Q: What chemical problem does this site pose for a binder? The target is CheX, a phosphatase that acts on the chemotaxis signalling protein CheY-P, here from Eubacteriales, and the binder is a 78-residue helical minibinder.
Target sequence: MKQGLDVKHINPFLQSTMKIFENAAQIKLVLGKPSVAVLDFPDHILALQVGVTGDLKGQVLLVMTIDNAKTVASKMMFGMPVTELDEMSTSALSELSNMIMGNTATLFSTQSIRIDITPPMVMLGTQMHITSEAQALKVPLIFEGNELVSLYICVAKE
Starting binder, the first parent sequence: GKLTLEQFDQLLRFILFRVSDPEQREEIREFFEEIKKRAPDGVDAEDIQEVYDFVLELIAYVSPFLRKFFEFLLRMLQ

Predicted complex (target, then binder):
Amino acid sequence: MKQGLDVKHINPFLQSTMKIFENAAQIKLVLGKPSVAVLDFPDHILALQVGVTGDLKGQVLLVMTIDNAKTVASKMMFGMPVTELDEMSTSALSELSNMIMGNTATLFSTQSIRIDITPPMVMLGTQMHITSEAQALKVPLIFEGNELVSLYICVAKE
Amino acid sequence: GKLTLEQFDQLLRFILFRVSDPEQREEIREFFEEIKKRAPDGVDAEDIQEVYDFVLELIAYVSPFLRKFFEFLLRMLQ
Repeated sequence: MKQGLDVKHINPFLQSTMKIFENAAQIKLVLGKPSVAVLDFPDHILALQVGVTGDLKGQVLLVMTIDNAKTVASKMMFGMPVTELDEMSTSALSELSNMIMGNTATLFSTQSIRIDITPPMVMLGTQMHITSEAQALKVPLIFEGNELVSLYICVAKE
Repeated sequence: GKLTLEQFDQLLRFILFRVSDPEQREEIREFFEEIKKRAPDGVDAEDIQEVYDFVLELIAYVSPFLRKFFEFLLRMLQ
């Protein structure tokens, strides 16, 4: 029997994402309405993908439009303009992902839940279709009244 | 070129987020405060070079992003 998603297995990802965006990029996010989703991205997007193993298994994705990715990278670089997503800006976004997942692992550890994370993969493209064994929970993250990034949590208890 | 003191504080936060040792965190804070005292109008390339050298000596691992960003700042401020 498959158990549904447990809030205690979701909240560390949410808390870490909000904390890191605020501290590293000066972006105070507001949670949007969670929903069950498929990983189907017809538009031109950037996705930061991180694998999860251990007591939870699956993947986590941060997905942004290209324009929003430029905004986030710019914020990490003191507001300097980012006209194109180059090696420095994508390195900034990978660093953001690393900090989020590192903090997440620490939060899970305080609950006696052990996870291991992979280095992030930066994916740029259109018409991306990603498969996942675990059900995907989409949490839109709102900045100044608009979705800036969506967090996709695709993990299940081992 | 100079960084504002607000931008310099943002750089401090990036560095401290990666440093867990309380003694090292305090050393870094003190170093930043000393620079701010002598550079009230903003932080120039020579100051940023000192910070970069200090960080490289103090912490064992400097992320690829942070290294690239220091190098970018040094070019921009000159």

A: The site is largely greasy but edged with charge. The target offers Phe78, several methionines (Met76, Met77, Met80, Met88, Met99), Ile20 and Ala24, while its Glu87 and Glu95 carry negative charge and Lys19 and Lys75 positive. A binder has to cover the greasy part and still satisfy the polar groups around it. The starting binder does this with helix 1 and helix 4. These binding calls come from predicted structures; nobody has measured them.

Q: Gln10 sits on helix 1. Is p.Gln10Met a favourable change for binding the target?

A: Neutral, by prediction, so the parent sequence stays. Gln10 hydrogen-bonds through its side chain to the backbone of the target's Lys75 and lies against its Phe78. Met10 loses the hydrogen bond but keeps Phe78. Plausibly, methionine's greasy contact makes up for the lost polar one.

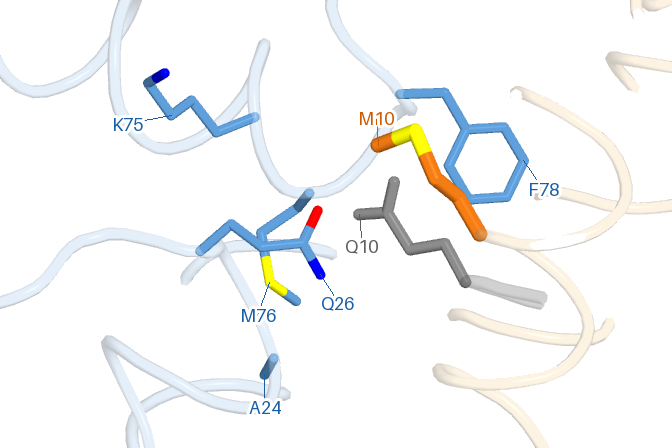
p.Gln10Met, with the old side chain gray, the new one orange, and target residues including Lys75 and Phe78 blue. Throughout, dashed lines are the polar contacts of just the one model drawn; only those that persist from model to model count as bonds in the text.

Q: Leu73 is on helix 4. Rate p.Leu73Glu as positive, negative or null for affinity.

A: Negative, most likely, and the swap is dropped. Leu73 rests on the target's Phe78, whereas Glu73 has no reliably predicted placement. A likely reason is that a charged side chain is a poor partner for a greasy ring.

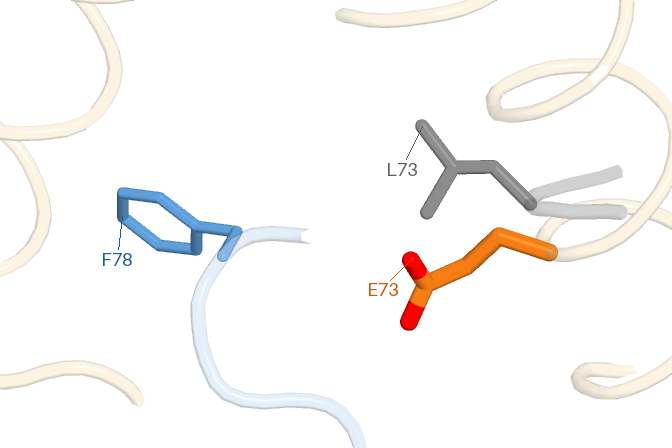
p.Leu73Glu beside the target's Phe78.

Q: Is predicted binding higher or lower after p.Phe65Arg, also on helix 4?

A: Much lower, so Phe65 stays. In the parent sequence it touches the target's Met77, Ser91, Ala92 and Glu95. With Arg65 the model no longer places the binder with confidence. Arginine's charge could suit Glu95, but it probably cannot replace the greasy ring over Met77 and Ala92.

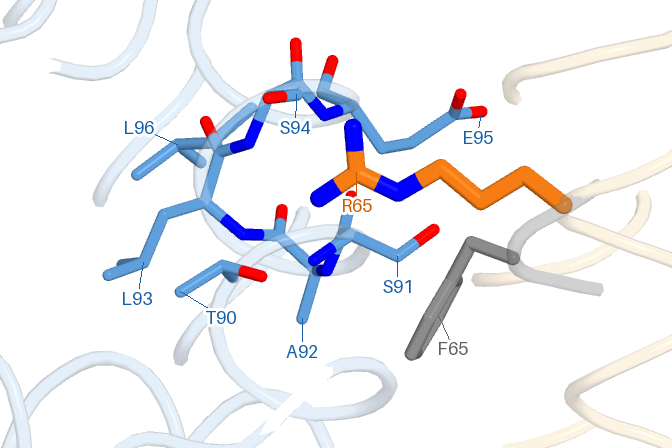
p.Phe65Arg, laid onto the earlier design's pose, near the target's Ser91, Ala92 and Glu95.

Q: Three helix 1 swaps come together next: p.Gln7Met/p.Gln10Leu/p.Phe17Tyr. Is the set favourable?

A: Neutral as a set, the predictions say, and not adopted. Met7 and Leu10 both stay on the target's Phe78, though the hydrogen bond from Gln10 to the Lys75 backbone goes. Tyr17 exchanges the target's Ile20 and Met99 for its Asn23. Gains and losses may cancel, but the set cannot show which swap does what.

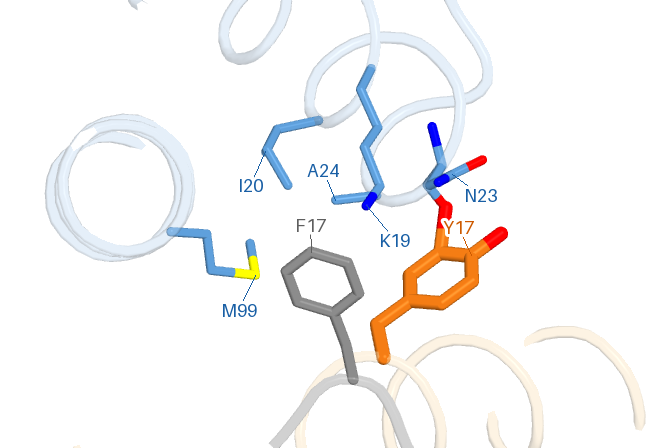
p.Phe17Tyr, with the target's Ile20, Asn23 and Met99 among the residues drawn.

Q: Back on helix 4, rate p.Phe69Leu as positive, negative or null for affinity.

A: Positive, most likely, and by a large margin; Leu69 joins the parent sequence. Phe69 touches the target's Met77 and Phe78, while Leu69 touches Phe78 and Met88. On helix 1, Gln10 and Arg13 gain hydrogen bonds to the backbones of the target's Ala24 and Asn23, and Phe14 reaches Met99. The smaller side chain perhaps lets the helices settle closer.

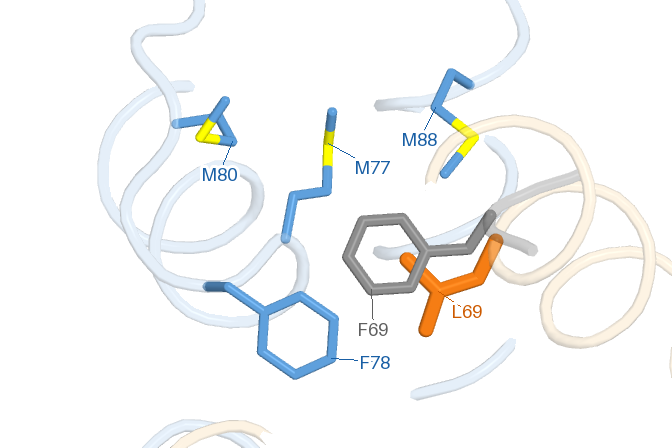
p.Phe69Leu among the target's Met77, Phe78, Met80 and Met88.

Q: With Leu69 in place, is predicted binding higher or lower after p.Phe17Ile?

A: Neither; it is essentially the same, and Phe17 is kept. Phe17 lies against the target's Ile20 and Met99; Ile17 keeps Met99, drops Ile20 and picks up Asn23 and Ala24. Nearby, Gln10 and Arg13 trade their backbone hydrogen bonds to Ala24 and Asn23 for contacts with the target's Gln26. Isoleucine is still greasy, which may be enough here.

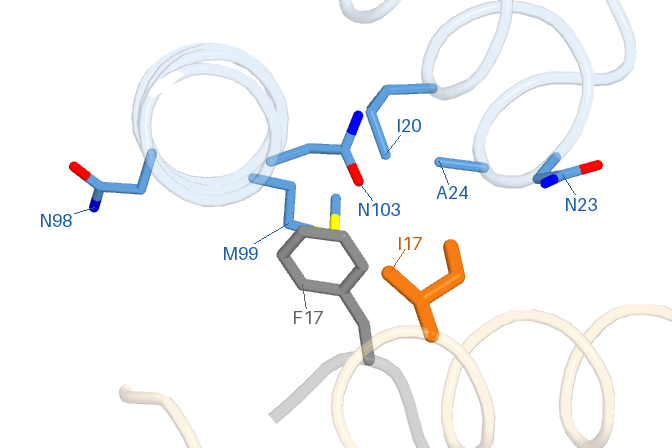
p.Phe17Ile near the target's Ile20, Asn23, Ala24 and Met99.

Q: Arg18, one residue along helix 1, faces an acidic residue. Is p.Arg18Gln a favourable change?

A: Neutral, on the computed evidence, so Arg18 remains. It forms a salt bridge with the target's Glu95, and Gln18 only grazes that residue. Losing a charge pair would be expected to cost something, yet no clear cost appears. The one gain, Phe17 touching the target's Ala24, does not obviously explain that.

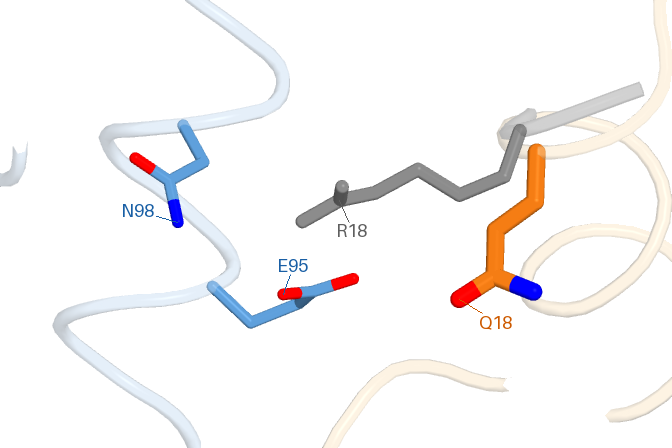
p.Arg18Gln near the target's Glu95 and Asn98.

Q: Another helix 1 set: p.Gln7Leu/p.Gln10Glu/p.Phe14Asn. Positive, negative or null for affinity?

A: Strongly negative, most likely, and rejected. Leu7 loses Gln7's hydrogen bond to the backbone of the target's Phe78 and merely skims that residue. Glu10 loses Gln10's bonds to the Ala24 and Lys75 backbones. Asn14 keeps only Phe78, where Phe14 also covers Ala24, Met76 and Met99. Replacing a large greasy side chain with a small polar one is a likely contributor, but the three swaps are not separated.

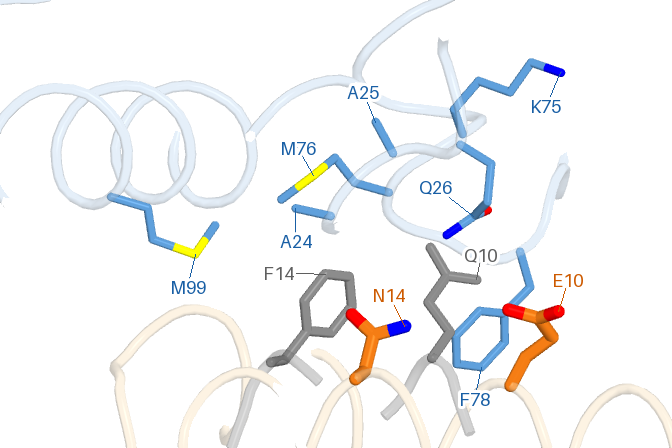
p.Gln10Glu and p.Phe14Asn, with the target's Ala24, Lys75, Met76, Phe78 and Met99 among the residues drawn.

Q: Position 73 comes up again. Is predicted binding higher or lower after p.Leu73Thr?

A: Higher, and Thr73 enters the parent sequence. Both Leu73 and Thr73 touch the target's Phe78. Elsewhere, Phe14 gives up Phe78 and Phe17 gives up Ile20, so the contact list does not account for the gain. What can be inferred is that this spot accepts a small, uncharged side chain, unlike the glutamate tried earlier.

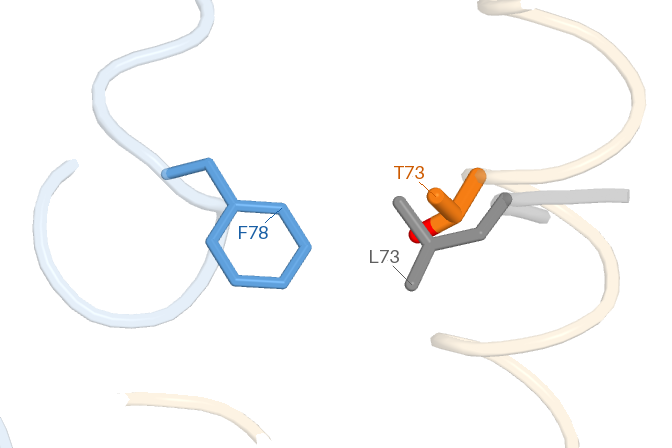
p.Leu73Thr beside the target's Phe78.

Q: Is p.Gln7Asn, near the start of helix 1, a favourable change?

A: Neutral, as modelled, and Gln7 stays. It hydrogen-bonds to the backbone of the target's Phe78 and rests on its ring; Asn7 keeps only the ring contact. Asparagine is shorter, which may be why the bond is lost, and that bond seems to add little.

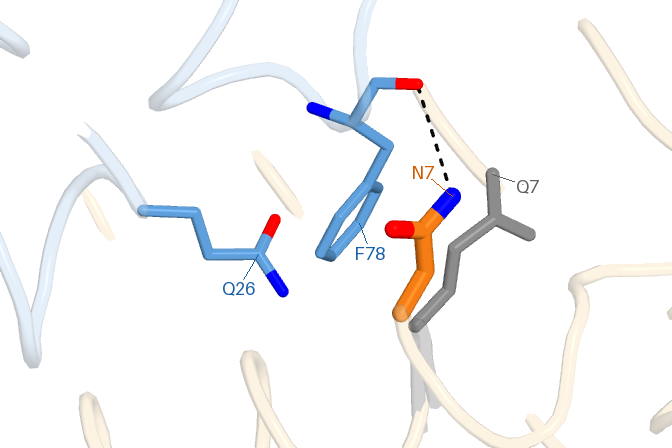
p.Gln7Asn near the target's Gln26 and Phe78.

Q: Gln49 is on helix 3, away from the interface. Rate p.Gln49Arg as positive, negative or null for affinity.

A: Null, most likely, so the parent sequence is unchanged. Neither Gln49 nor Arg49 has a steady contact with the target. Small shifts appear elsewhere, with Lys68 settling against Glu87 and Phe17 leaving Asn98. A swap this far from the target would be expected to matter little.

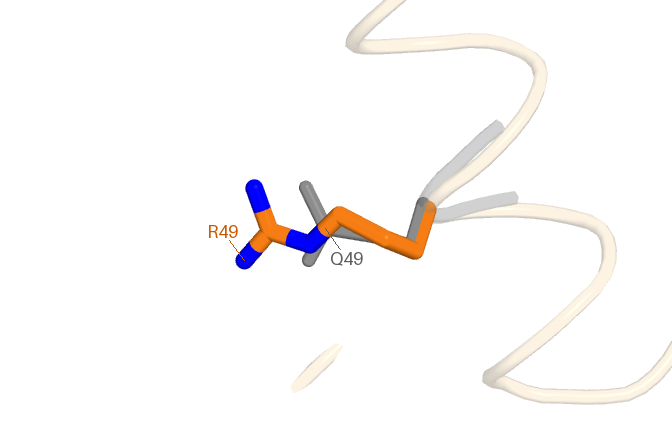
p.Gln49Arg, with no target residue close enough to be drawn.

Q: The next set spans a loop, helix 1 and helix 3: p.Leu3Met/p.Phe14Met/p.Glu57Asn. Is predicted binding higher or lower?

A: Higher, and all three swaps are carried forward. Met3 keeps Leu3's contact with the target's Phe78. Phe14 touches Ala24, Met76 and Met99; Met14 holds Ala24 and Met99 and takes up Phe78 in place of Met76. Position 57 has no steady contact before or after. Flexible methionine may suit this uneven greasy surface, but credit cannot be divided among the three.

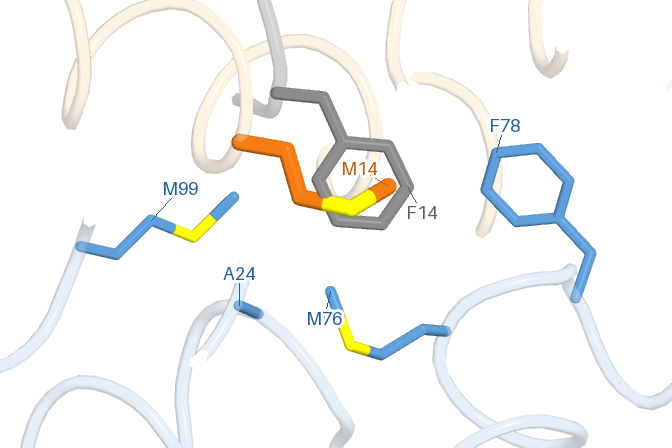
p.Phe14Met among the target's Ala24, Met76, Phe78 and Met99.

Q: On that new parent, is p.Arg13Tyr/p.Phe65Ile/p.Phe72Leu favourable?

A: Unfavourable, and severely so in the predictions; none is kept. Tyr13 loses Arg13's hydrogen bond to the Asn23 backbone but touches more of the target: Ile20, Asn23, Ala24 and Met99. Ile65 keeps only Glu95, where Phe65 also covers Met76, Met77, Ser91 and Ala92. Leu72 trades Met80 for Met77 and keeps Met88. The loss of the ring at 65 is the likeliest problem, though the set does not prove it.

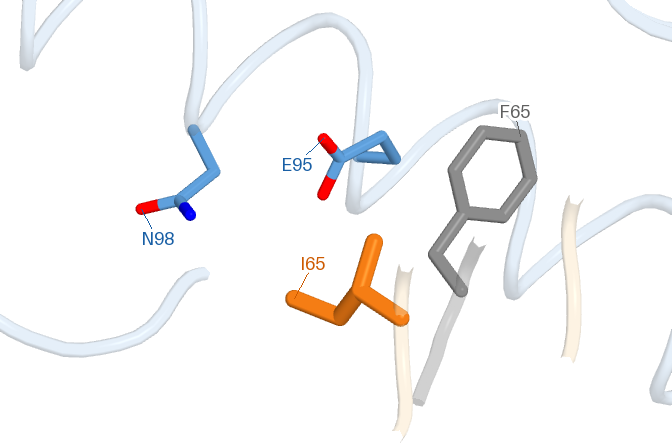
p.Phe65Ile near the target's Glu95 and Asn98, with the old binder laid onto the new pose.

Q: Near the end of helix 4, rate the binder swap p.Met76Ile as positive, negative or null for affinity.

A: Null, most likely, and the binder's Met76 stays. Neither side chain has a steady contact with the target in this parent. Gln10 gains a hydrogen bond to the target's Gln26, with no visible benefit. One greasy side chain replacing another off the interface would be expected to change little.

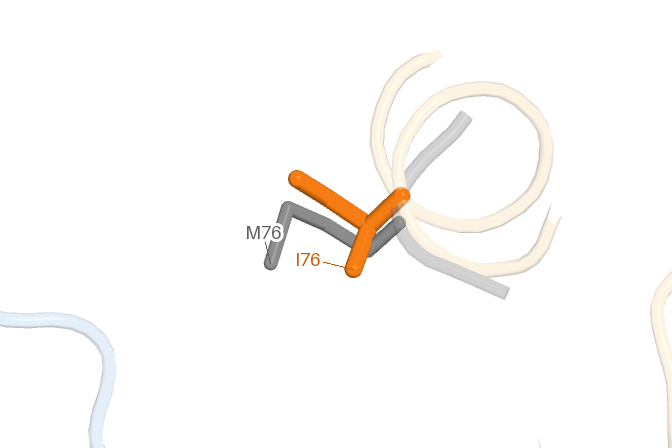
p.Met76Ile on the binder, with no target residue close enough to be drawn.

Q: Is predicted binding higher or lower after p.Met14Phe/p.Pro64Gly/p.Leu69Ser?

A: Much lower, and the set is discarded. Met14 touches the target's Ala24, Phe78 and Met99, Pro64 grazes Ser91, and Leu69 lies on Met77 and Phe78. None of the replacements is placed with confidence. Small, polar serine is a poor substitute for leucine on a greasy patch, and glycine may loosen the start of helix 4, but the causes stay tangled.

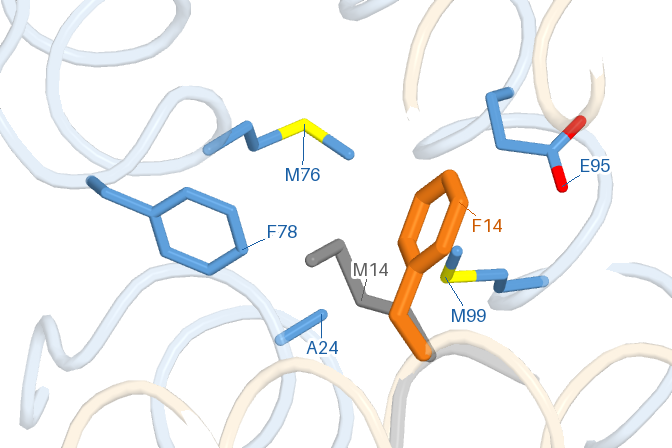
p.Met14Phe, laid onto the earlier design's pose, near the target's Ala24, Met76, Phe78 and Met99.

Q: Position 65 is now tested alone with another greasy residue. Is p.Phe65Leu favourable?

A: Unfavourable, by a wide predicted margin, so Phe65 stays. It spans the target's Met76, Met77, Ser91, Ala92 and Glu95, and with Leu65 the confident placement disappears. Since leucine is also greasy, the spot probably needs the size or flat shape of the aromatic ring.

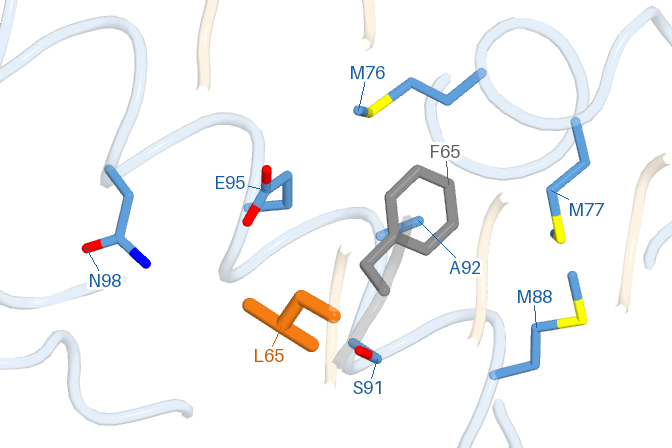
p.Phe65Leu, laid onto the earlier design's pose, with the target's Met76, Met77, Ser91, Ala92 and Glu95 among the residues drawn.

Q: Rate p.Met14Leu/p.Leu66Met/p.Lys68Tyr, which spans helices 1 and 4, as positive, negative or null for affinity.

A: Strongly negative, most likely, and not adopted. Leu14 keeps the target's Ala24 and Met99 but loses Phe78. Position 66 skims Glu95 either way. Tyr68 still hydrogen-bonds to Glu87 and adds Met88 and Ser91, but the salt bridge made by Lys68 is gone. Losing that positive charge may hurt, though the set leaves the cause open.

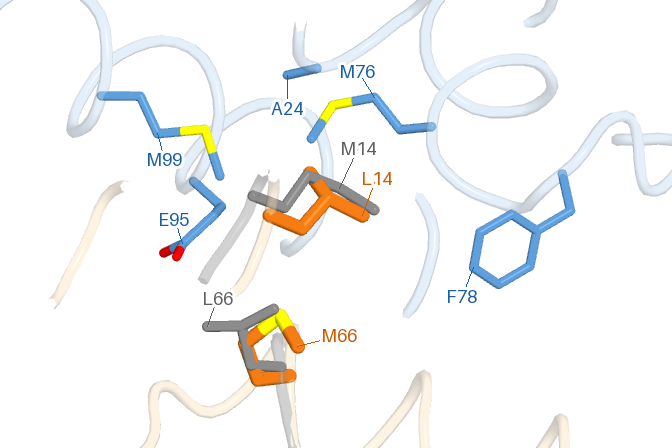
p.Met14Leu and p.Leu66Met, with the target's Ala24, Phe78, Glu95 and Met99 among the residues drawn.

Q: p.Arg18Gln returns, now on the later parent. Is predicted binding higher or lower?

A: Lower this time, and Arg18 is retained. Arg18 again makes a salt bridge with the target's Glu95, which Gln18 scarcely meets. Phe17 also leaves Ala24, and Lys68 loses some of its contact with Glu87. The lost charge pair is a reasonable explanation, but the same swap is neutral on the earlier parent, so its value seems to depend on the surrounding sequence.

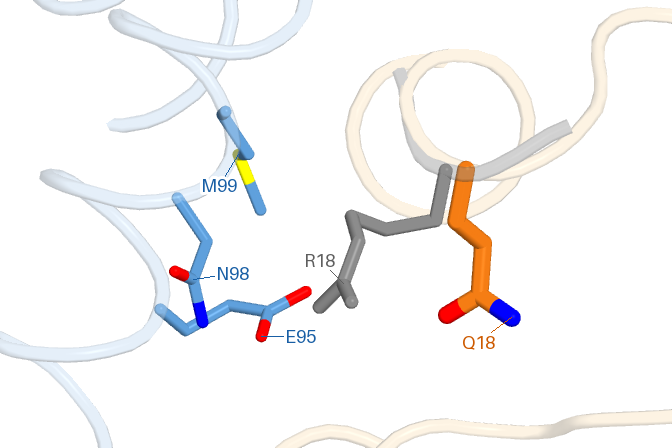
p.Arg18Gln near the target's Glu95, Asn98 and Met99.

Q: Which sequence ends up as the overall best?

A: It is the parent carrying p.Leu3Met/p.Phe14Met/p.Glu57Asn/p.Phe69Leu/p.Leu73Thr, predicted to bind far better than the starting binder, with a confidently modelled interface.
Final binder: GKMTLEQFDQLLRMILFRVSDPEQREEIREFFEEIKKRAPDGVDAEDIQEVYDFVLNLIAYVSPFLRKLFEFTLRMLQ

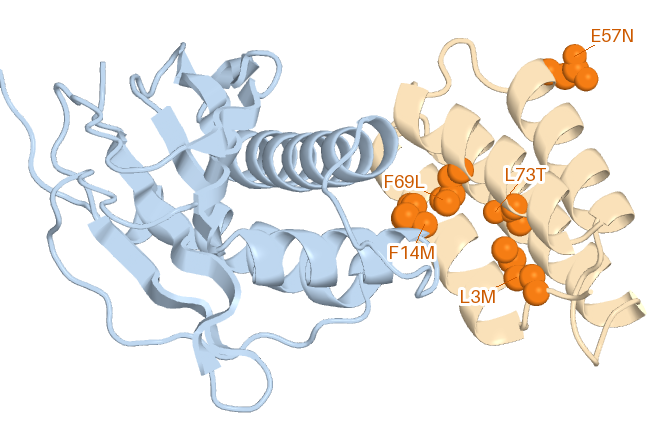
The whole final complex, with the target pale blue, the binder pale orange, and the side chains that differ from the start as orange spheres.

Q: What, then, does this target want from a binder?

A: Above all, the predictions favor Phe at 65, against the target's Met76, Met77 and Ala92: arginine and leucine each fail there alone, and isoleucine fails within a set. At 69 they favor leucine over phenylalanine, and serine there belongs to a failed set. Position 73 takes threonine better than leucine and should not carry glutamate's charge.

On helix 1, position 14 appears to want a sizeable greasy side chain. Methionine comes with a gain and asparagine with a loss, both in sets, so that lesson is tentative. Positions 7 and 10 are forgiving: Gln7 tolerates asparagine, and Gln10 tolerates methionine despite a lost hydrogen bond. Position 17 accepts isoleucine in place of phenylalanine.

At the charged edge, keeping Arg18 opposite the target's Glu95 is the safer choice, and Lys68 opposite Glu87 makes chemical sense, though its only replacement is tested in a set. What the predictions advise against is putting charge on the greasy patch around Phe78 or giving up the aromatic ring at 65.